Swaps in a minibinder against a Hydrogenovibrio PilZ domain-containing protein

The target is a PilZ domain-containing protein from Hydrogenovibrio.

Target sequence: MLFNNPSVHTERAARVRGQTVTVDAVLTEISISGVVVISPKRASIGTRVEVFFEIPAKGYFRELSTTGFVEHFHSADNGFLLGIRFEDVPDEIKDYIQDFIDYKERLHQLGKKTHHKPDNS

Starting binder sequence: QSIEDKIKKREIIEEFYEILKKIRSKKSKSGNDKSIKAEFVKAIKKFKKFFGDSDDVFIEAIKLELSALGVEDSEEAEDFIIIFIKRIKKKQ

Computed backbone of the complex, before any changes:
């Protein structure tokens, strides 16, 4: 769950653009309401940013961007963990994110059914 | 299942994996989008002819064969599966 919506964990490149600087970050969690990134620079809660990322959705790789506000912040080993809540996501982008989440969840469930440990065989 | 079926499944999955790698490069050679789209359509048709249309059996088969090719736990492989399965459903 992320911002009260179903979410999936991932590890993919992202960029976060503030007012004066754009940084390369790692997207680690995504829902239709927001994302979690690991950023090399911290950002205060309430900071408005634009997030750029790519996901496979509806048969293609989709390069997406949306604006949001930093709602959570804390230090991590490789930078700063930022929880960014999207402010106004177009329906098309929500549909892409939902499609991605649905299939990630399906792959996870299939992995649970077919992934047997040898000692349990 | 016969040895012939097992070999055929492997060959189809290997061909599919090579096409997915081209799709991941998406625009590495600028202007390749038409060619990649055409290869995608061919792969979908061949795969459906041999494996049918069942998403869950299909996804399981692809994950198992990609794991045998050394791409298990790769998010790249999962991304390719997501794209391919969605394209198969739309092309039914």
């Amino acid at each position: 769950m992320l911002f009260n919506n179903p979410s999936v964990h991932t590890e993919r490149a992202a960029r976060v653009r503030g007012q004066t600087v754009t940084v390369d970050a790692v997207l680690t969690e995504i829902s239709i309401s927001g994302v979690v990134v690991i950023s090399p620079k911290r950002a205060s809660i309430g900071t408005r940013v634009e997030v750029f990322f790519e996901i496979p959705a509806k048969g293609y790789f989709r390069e997406l961007s949306t604006t949001g506000f930093v709602e959570h912040f804390h230090s991590a080993d490789n930078g700063f963990l930022l929880g960014i809540r999207f402010e106004d996501v177009p329906d098309e982008i929500k549909d892409y994110i939902q499609d991605f989440i649905d299939y990630k969840e399906r792959l996870h469930q299939l992995g649970k059914k077919t992934h047997h440990k040898p000692d349990n065989s | 299942q016969s040895i012939e079926d097992k070999i055929k499944k492997r060959e189809i999955i290997e061909e599919f994996y090579e096409i997915l790698k081209k799709i991941r490069s998406k625009k590495s050679k600028s202007g390749n989008d038409k060619s990649i789209k055409a290869e995608f359509v061919k792969a979908i048709k061949k795969f459906k002819k041999f494996f049918g249309d069942s998403d869950d059996v299909f996804i399981e088969a692809i994950k198992l064969e990609l794991s045998a090719l050394g791409v298990e736990d790769s998010e790249e492989a999962e991304d390719f599966i997501i794209i391919f399965i969605k394209r198969i459903k739309k092309k039914q």

Every structure and outcome described here is a computational prediction, and none comes from a laboratory measurement.

The first variant, I59K+E78N, has a strongly negative predicted effect relative to the starting binder. Originally, the binder's I59 in helix 4 rests against target L107 and L110, while E78 in helix 5 forms a salt bridge with target K104 and touches L107. The variant cannot be placed reliably on the target, so its contacts are unknown. Putting a charge beside two leucines and removing a salt bridge could each be costly. The starting binder remains the working design.

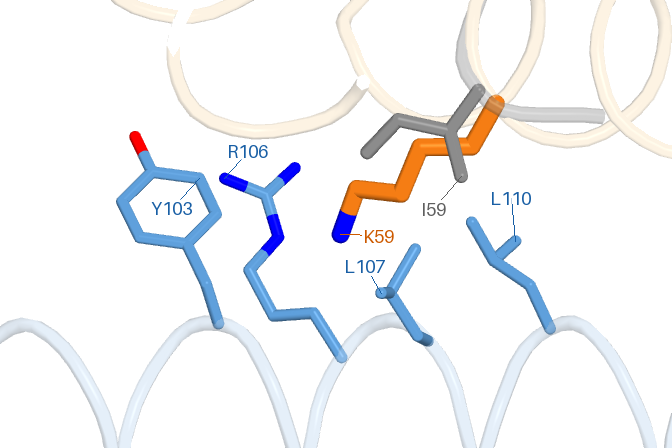
I59K, overlaid on the earlier pose near target Y103, R106, L107 and L110, with the old side chain gray, the new one orange and target residues blue. Throughout, dashed lines are the polar contacts of just the one model drawn; the description keeps to bonds found in a majority of the models.

With I12L+K86Y, predicted affinity increases. Binder position 12, in helix 1, makes no lasting contact with the target either way. In helix 5, Y86 gives up the lysine's salt bridge to target D99 but still lies against K58, G59 and Y103. An aromatic ring may cover this patch better and avoids a positive charge near target K58, though neither swap is tested alone. Both enter the working design.

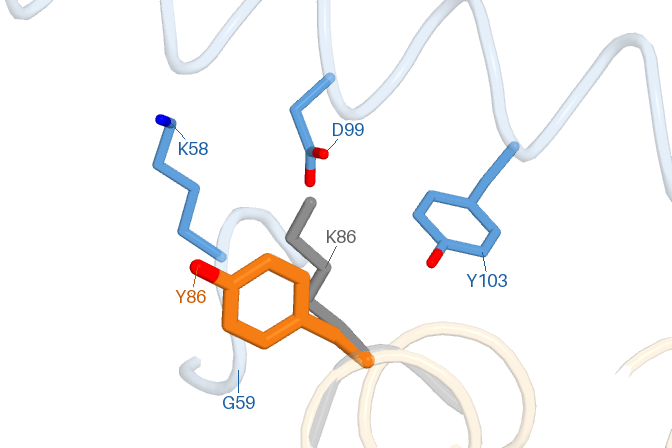
K86Y with target K58, G59, D99 and Y103.

I85V+Y86W is predicted to be harmless but no improvement, and is not kept. The smaller valine still reaches target Y103, and tryptophan meets the same K58, G59 and Y103 as tyrosine. This stretch of helix 5 seems to tolerate some change in side-chain size, unless the two swaps offset each other.

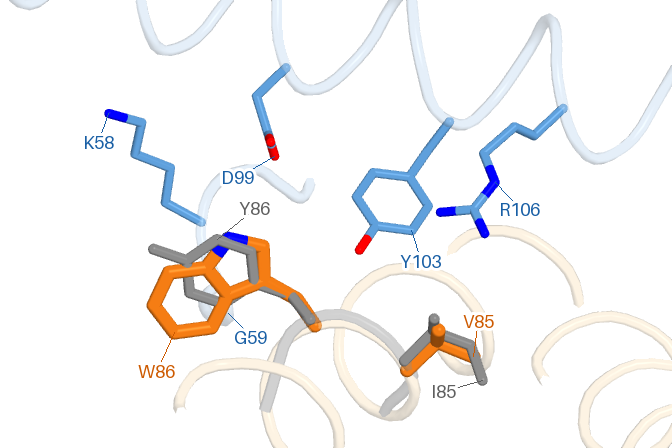
Y86W and I85V with target K58, G59, D99, Y103 and R106.

E75R+I81L is expected to be a weaker binder and is set aside. The binder's E75, in helix 5, hydrogen bonds to target T10 and the backbone of E11, and forms salt bridges with R12 and K104. Arginine keeps the backbone bond, loses the others and brings its positive charge up against target R12. Binder L81 sits more fully on target L107 than the isoleucine does, so the charge reversal is the likelier cause.

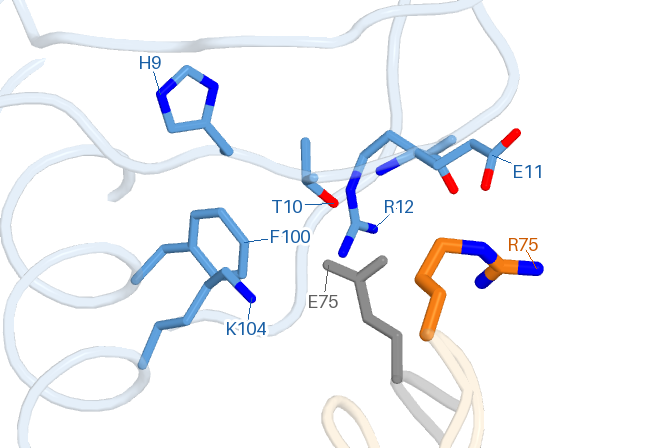
E75R with target T10, E11, R12 and K104.

For E14R+S54N, the predicted effect is positive, and both swaps are carried forward. Neither binder position, 14 in helix 1 or 54 in a loop, holds a steady contact with the target before or after. Elsewhere, binder I23 comes to rest on target Y60, while binder R87 loses its hydrogen bond to that tyrosine. A small shift in pose may be involved, but the contacts offer no direct explanation.

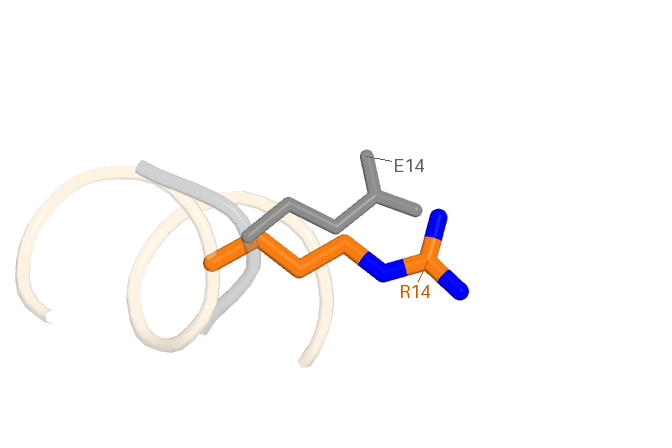
E14R, with the old binder overlaid on the new pose and no target residue near enough to draw.

Predicted affinity decreases with I59V+D79V, so the working design stands. The shorter V59 touches target L107 in place of L110. In helix 5, V79 retains the aspartate's contacts with target P56 and F61 but cannot form its salt bridge to R12. Binder F80 also leaves target F61, and binder I82 leaves K104. The lost charge pair and looser packing may both contribute.

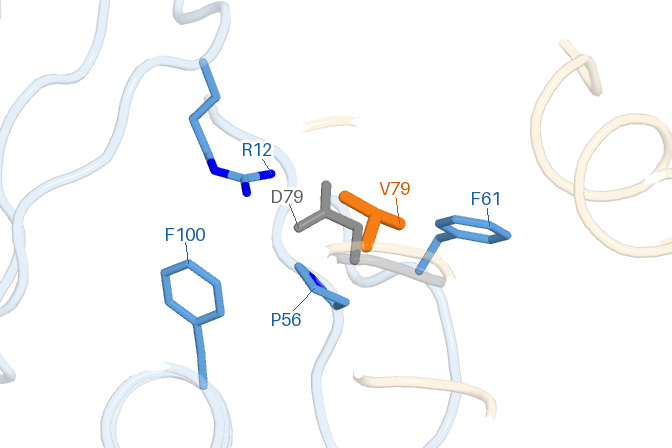
D79V with target R12, P56, F61 and F100.

R24E+I82F is predicted to be harmful and is dropped. In helix 1, E24 still touches target F61 and no longer puts a like charge near R12, but the arginine's salt bridge to target E54 is gone. In helix 5, I82 nestles among target P56, F100, Y103, K104 and L107. Phenylalanine keeps P56 and Y103 and reaches D99, yet loses the rest, which suggests the ring fits poorly. Binder E78 gains a backbone hydrogen bond with target Y103, while binder I23 and F40 come away from Y60 and I81 from L107. Either swap could be responsible.

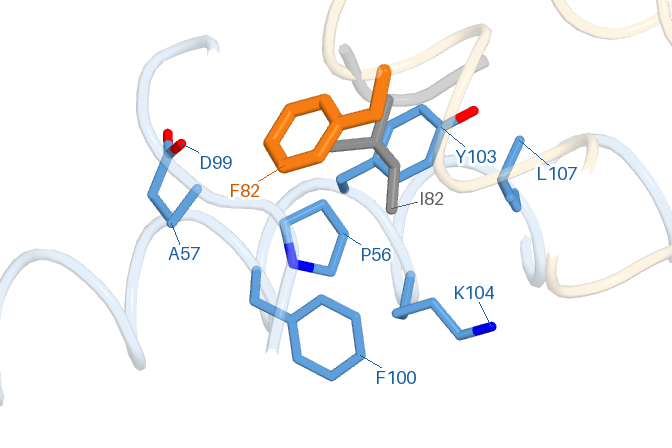
I82F with target P56, D99, F100, Y103, K104 and L107.

The variant I23L+R87H is expected to be a stronger binder and becomes the working design. L23, in helix 1, stays against target Y60 and adds a backbone hydrogen bond with it. H87, in helix 5, does what the arginine does, lying on target G59 and hydrogen bonding to its backbone. The added bond may help, as may a more compact, mostly neutral side chain near target K58, but their shares cannot be separated.

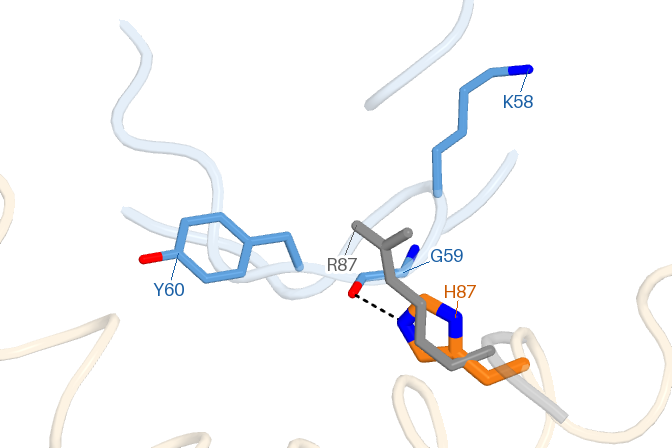
R87H with target K58, G59 and Y60.

R10E+R24M brings a large drop in predicted affinity and is discarded. Binder position 10, in helix 1, stays off the target. R24 pairs with target E54 and leans on F61, whereas methionine keeps neither contact, and binder L23 slips off target Y60. New links from binder D55 to target R106 and from binder K63 to the backbone of L107 do not make up the difference. R24 plausibly holds helix 1 against the target's strand, although R10E may add to the loss.

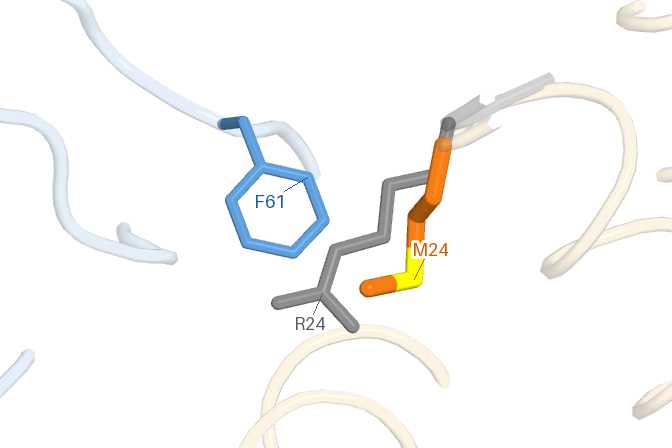
R24M with target F61, the old binder overlaid on the new pose.

The predicted effect of R10E+E60F is negative, and neither swap is kept. Position 10 again makes no stable contact. The binder's E60, in helix 4, only grazes target T114, and phenylalanine finds no partner. So little changes at the interface that the cause is unclear, and it may lie in the binder's own charge balance or fold.

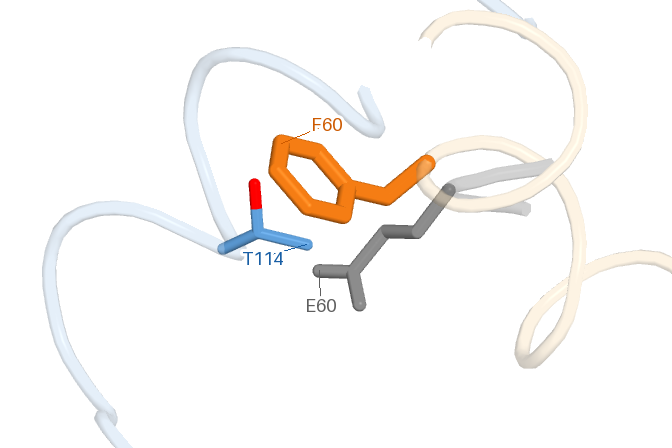
E60F with target T114.

K21W+E60F is also expected to bind more weakly than the working design, which is unchanged. Binder position 21, in helix 1, does not engage the target as lysine or tryptophan, and F60 again loses the faint contact with target T114. Both swaps trade a charged residue for a large ring that the target does not bury. E60F is common to this variant and the previous one, which makes it a suspect without proving it.

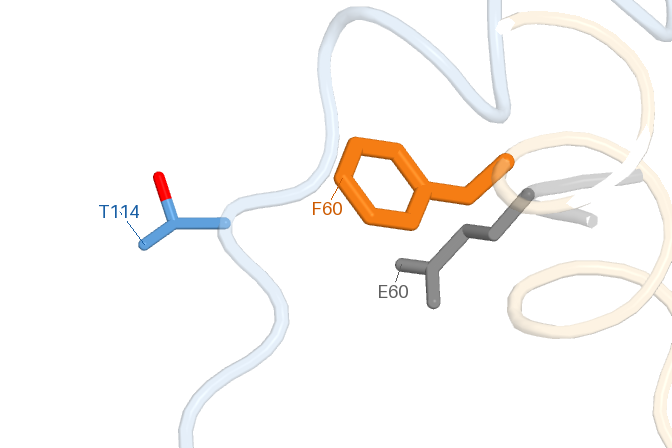
E60F, here from K21W+E60F, with target T114.

Pairing K21W+I85V lowers predicted affinity, and the variant is passed over. W21 remains away from the target, while V85 only brushes target Y103, where isoleucine makes firm contact. Thinner packing could matter, but I85V is tolerated in the earlier pairing with Y86W, so K21W or the changed background may be to blame.

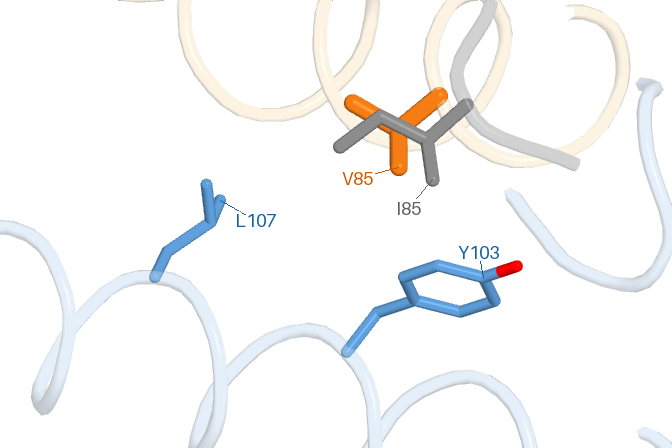
I85V with target Y103 and L107.

K27D+I81L leaves predicted affinity essentially unchanged and is not adopted. The binder's K27, in helix 2, forms salt bridges with target E54 and E63, and aspartate loses both. L81 makes only glancing contact with target L107. The lysine's bridges apparently contribute little, perhaps because exposed charge pairs compete with water.

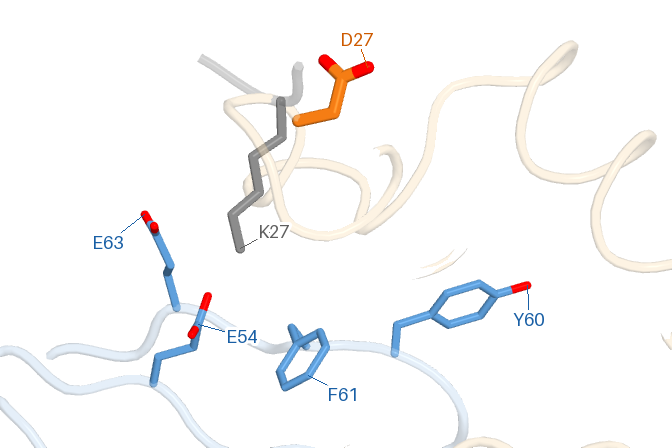
K27D with target E54, Y60, F61 and E63.

The predicted effect of R24F+E60N is negative, so the working design stays. Binder F24 holds neither target E54 nor F61, N60 has no lasting contact, and binder L23 again leaves target Y60. Binder K37 takes over the contacts with E54 and F61, and binder V41 meets Y60, without rescuing the variant. Acidic, aliphatic and aromatic replacements for R24 all lose its salt bridge and all fare worse, though each comes with a second swap.

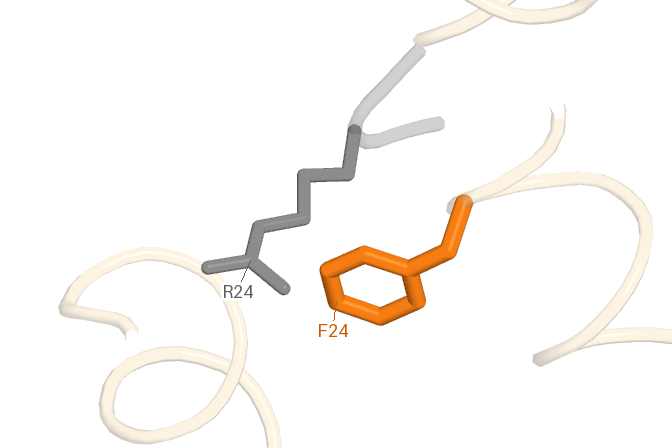
R24F, with the old binder overlaid on the new pose and no target residue within drawing range.

F40Q+D79Q is predicted to be harmful and goes no further. Binder position 40, in helix 3, only skims the target around G59 with either side chain. Q79 still touches target P56 and F61, but its link to R12 is now a hydrogen bond instead of a salt bridge. Binder E75 and E78 pick up packing against target E11 and K104, respectively. Together with D79V, this suggests that position 79 needs its negative charge, although losing F40 could also unsettle the binder's fold.

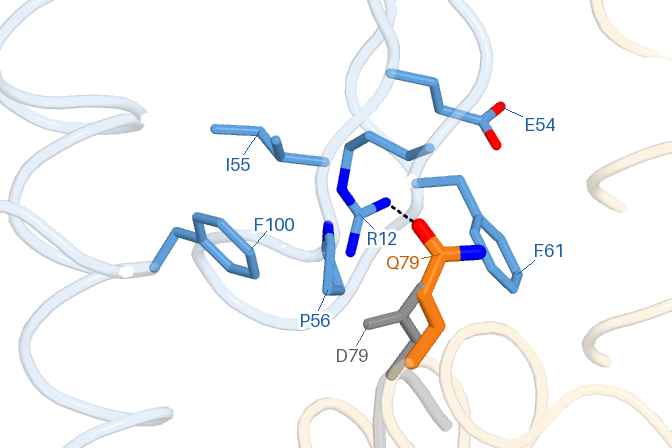
D79Q with target R12, E54, P56, F61 and F100.

With K27E+I81L the predicted effect is neutral, and the swaps are left out. Like aspartate, glutamate at binder position 27 gives up the bridges to target E54 and E63, while L81 stays on target L107. A second charge reversal without apparent cost supports the view that K27 is dispensable.

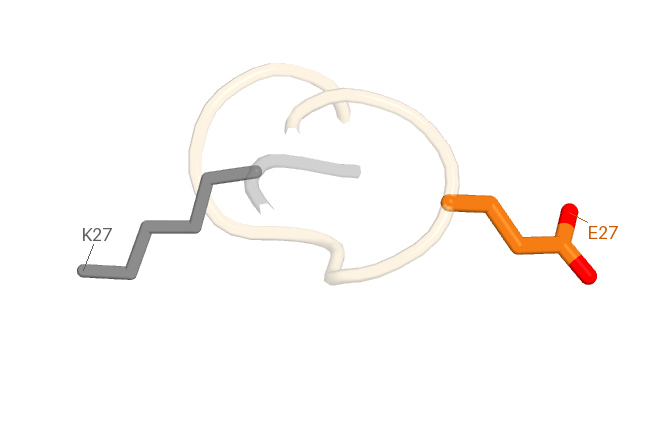
K27E, with the old binder overlaid on the new pose and no target residue close enough to show.

K26A is predicted to be harmless, with no gain that would bring it into the working design. This helix 2 position has no steady contact with the target as lysine or alanine, so trimming it removes nothing from the interface.

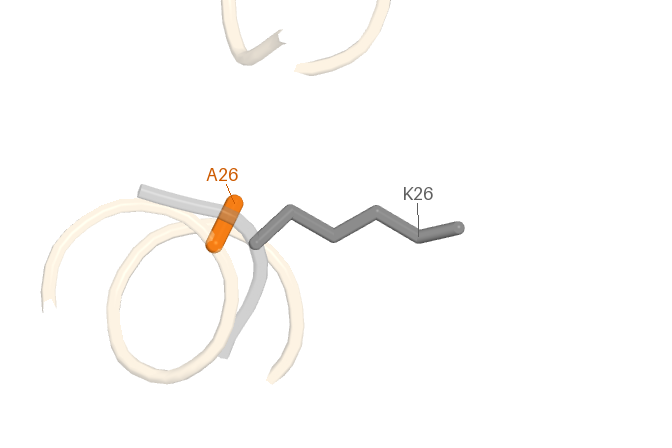
K26A, with no target residue near enough to draw.

I81L alone makes no appreciable difference to predicted affinity, and isoleucine is retained. Both side chains lie against target L107, which seems to accept either shape. This points to E75R as the source of the loss in E75R+I81L, albeit on an earlier design, and makes it unlikely that I81L masks a cost of the K27 swaps.

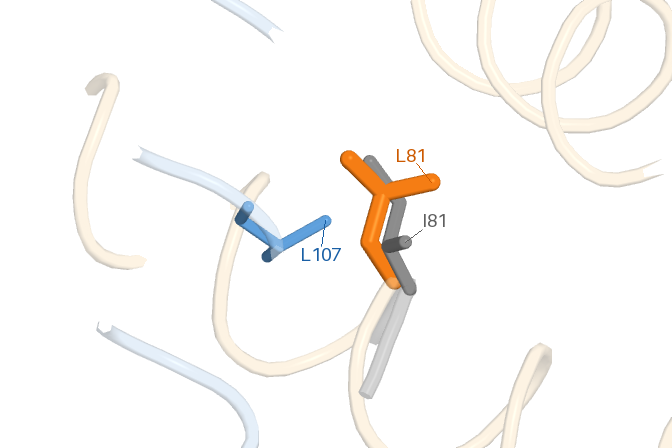
I81L with target L107.

F16L is predicted to be helpful and joins the working design. It is the only swap here, so the gain is its own, yet this helix 1 position has no persistent contact with the target before or after. Leucine may let the binder's helices settle differently, but the contacts do not reveal the reason.

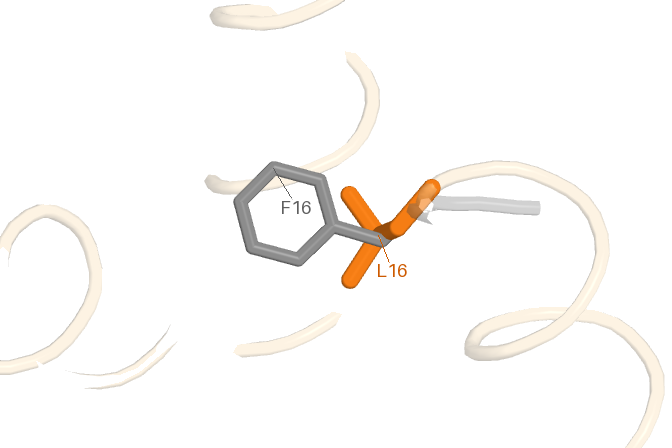
F16L, with no target residue close enough to show.

This last working design is the best overall, carrying I12L+E14R+F16L+I23L+S54N+K86Y+R87H. It is expected to be a far stronger binder than the start, and its interface is modelled with confidence.

Final binder sequence: QSIEDKIKKRELIRELYEILKKLRSKKSKSGNDKSIKAEFVKAIKKFKKFFGDNDDVFIEAIKLELSALGVEDSEEAEDFIIIFIYHIKKKQ

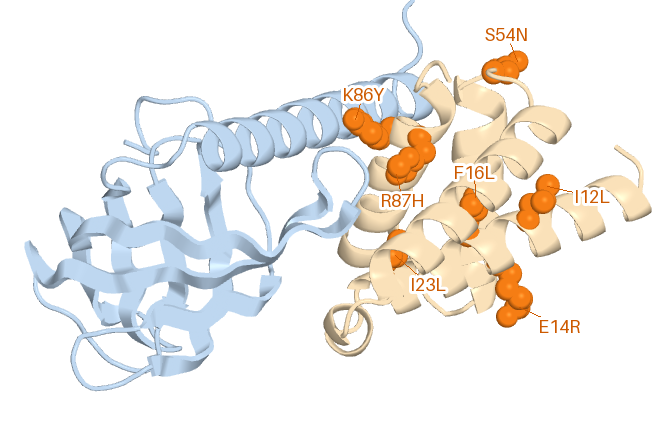
The whole final complex, with the target pale blue, the binder pale orange and the side chains that differ from the start as orange spheres.

The predictions favor a binder whose helix 5 lays nonpolar side chains across the target. Binder I82 sits among target P56, F100, Y103, K104 and L107, I83 covers P56 and G59 to F61, F80 meets F61, and I85 meets Y103. Beside these, they favor acids facing the target's positive charges: binder E75 with R12 and K104, E78 with K104, and D79 with R12. An aromatic residue at binder position 86 and histidine at 87 suit the target's K58 and G59 loop. From helix 1, R24 pairs with target E54 while L20 and L23 cover F61 and Y60, and from helix 4, the aliphatic I59 rests on target L110.

The predictions argue against reversing or removing those acids, replacing R24, putting a charge at binder position 59 or a bulky ring at 82, and adding large aromatics at 21 or 60. Most of that evidence comes from paired swaps, so it is less firm for any single position. Binder positions 26, 27 and 81 tolerate the swaps tried, and positions off the interface deserve attention, since F16L raises predicted affinity without any steady contact with the target.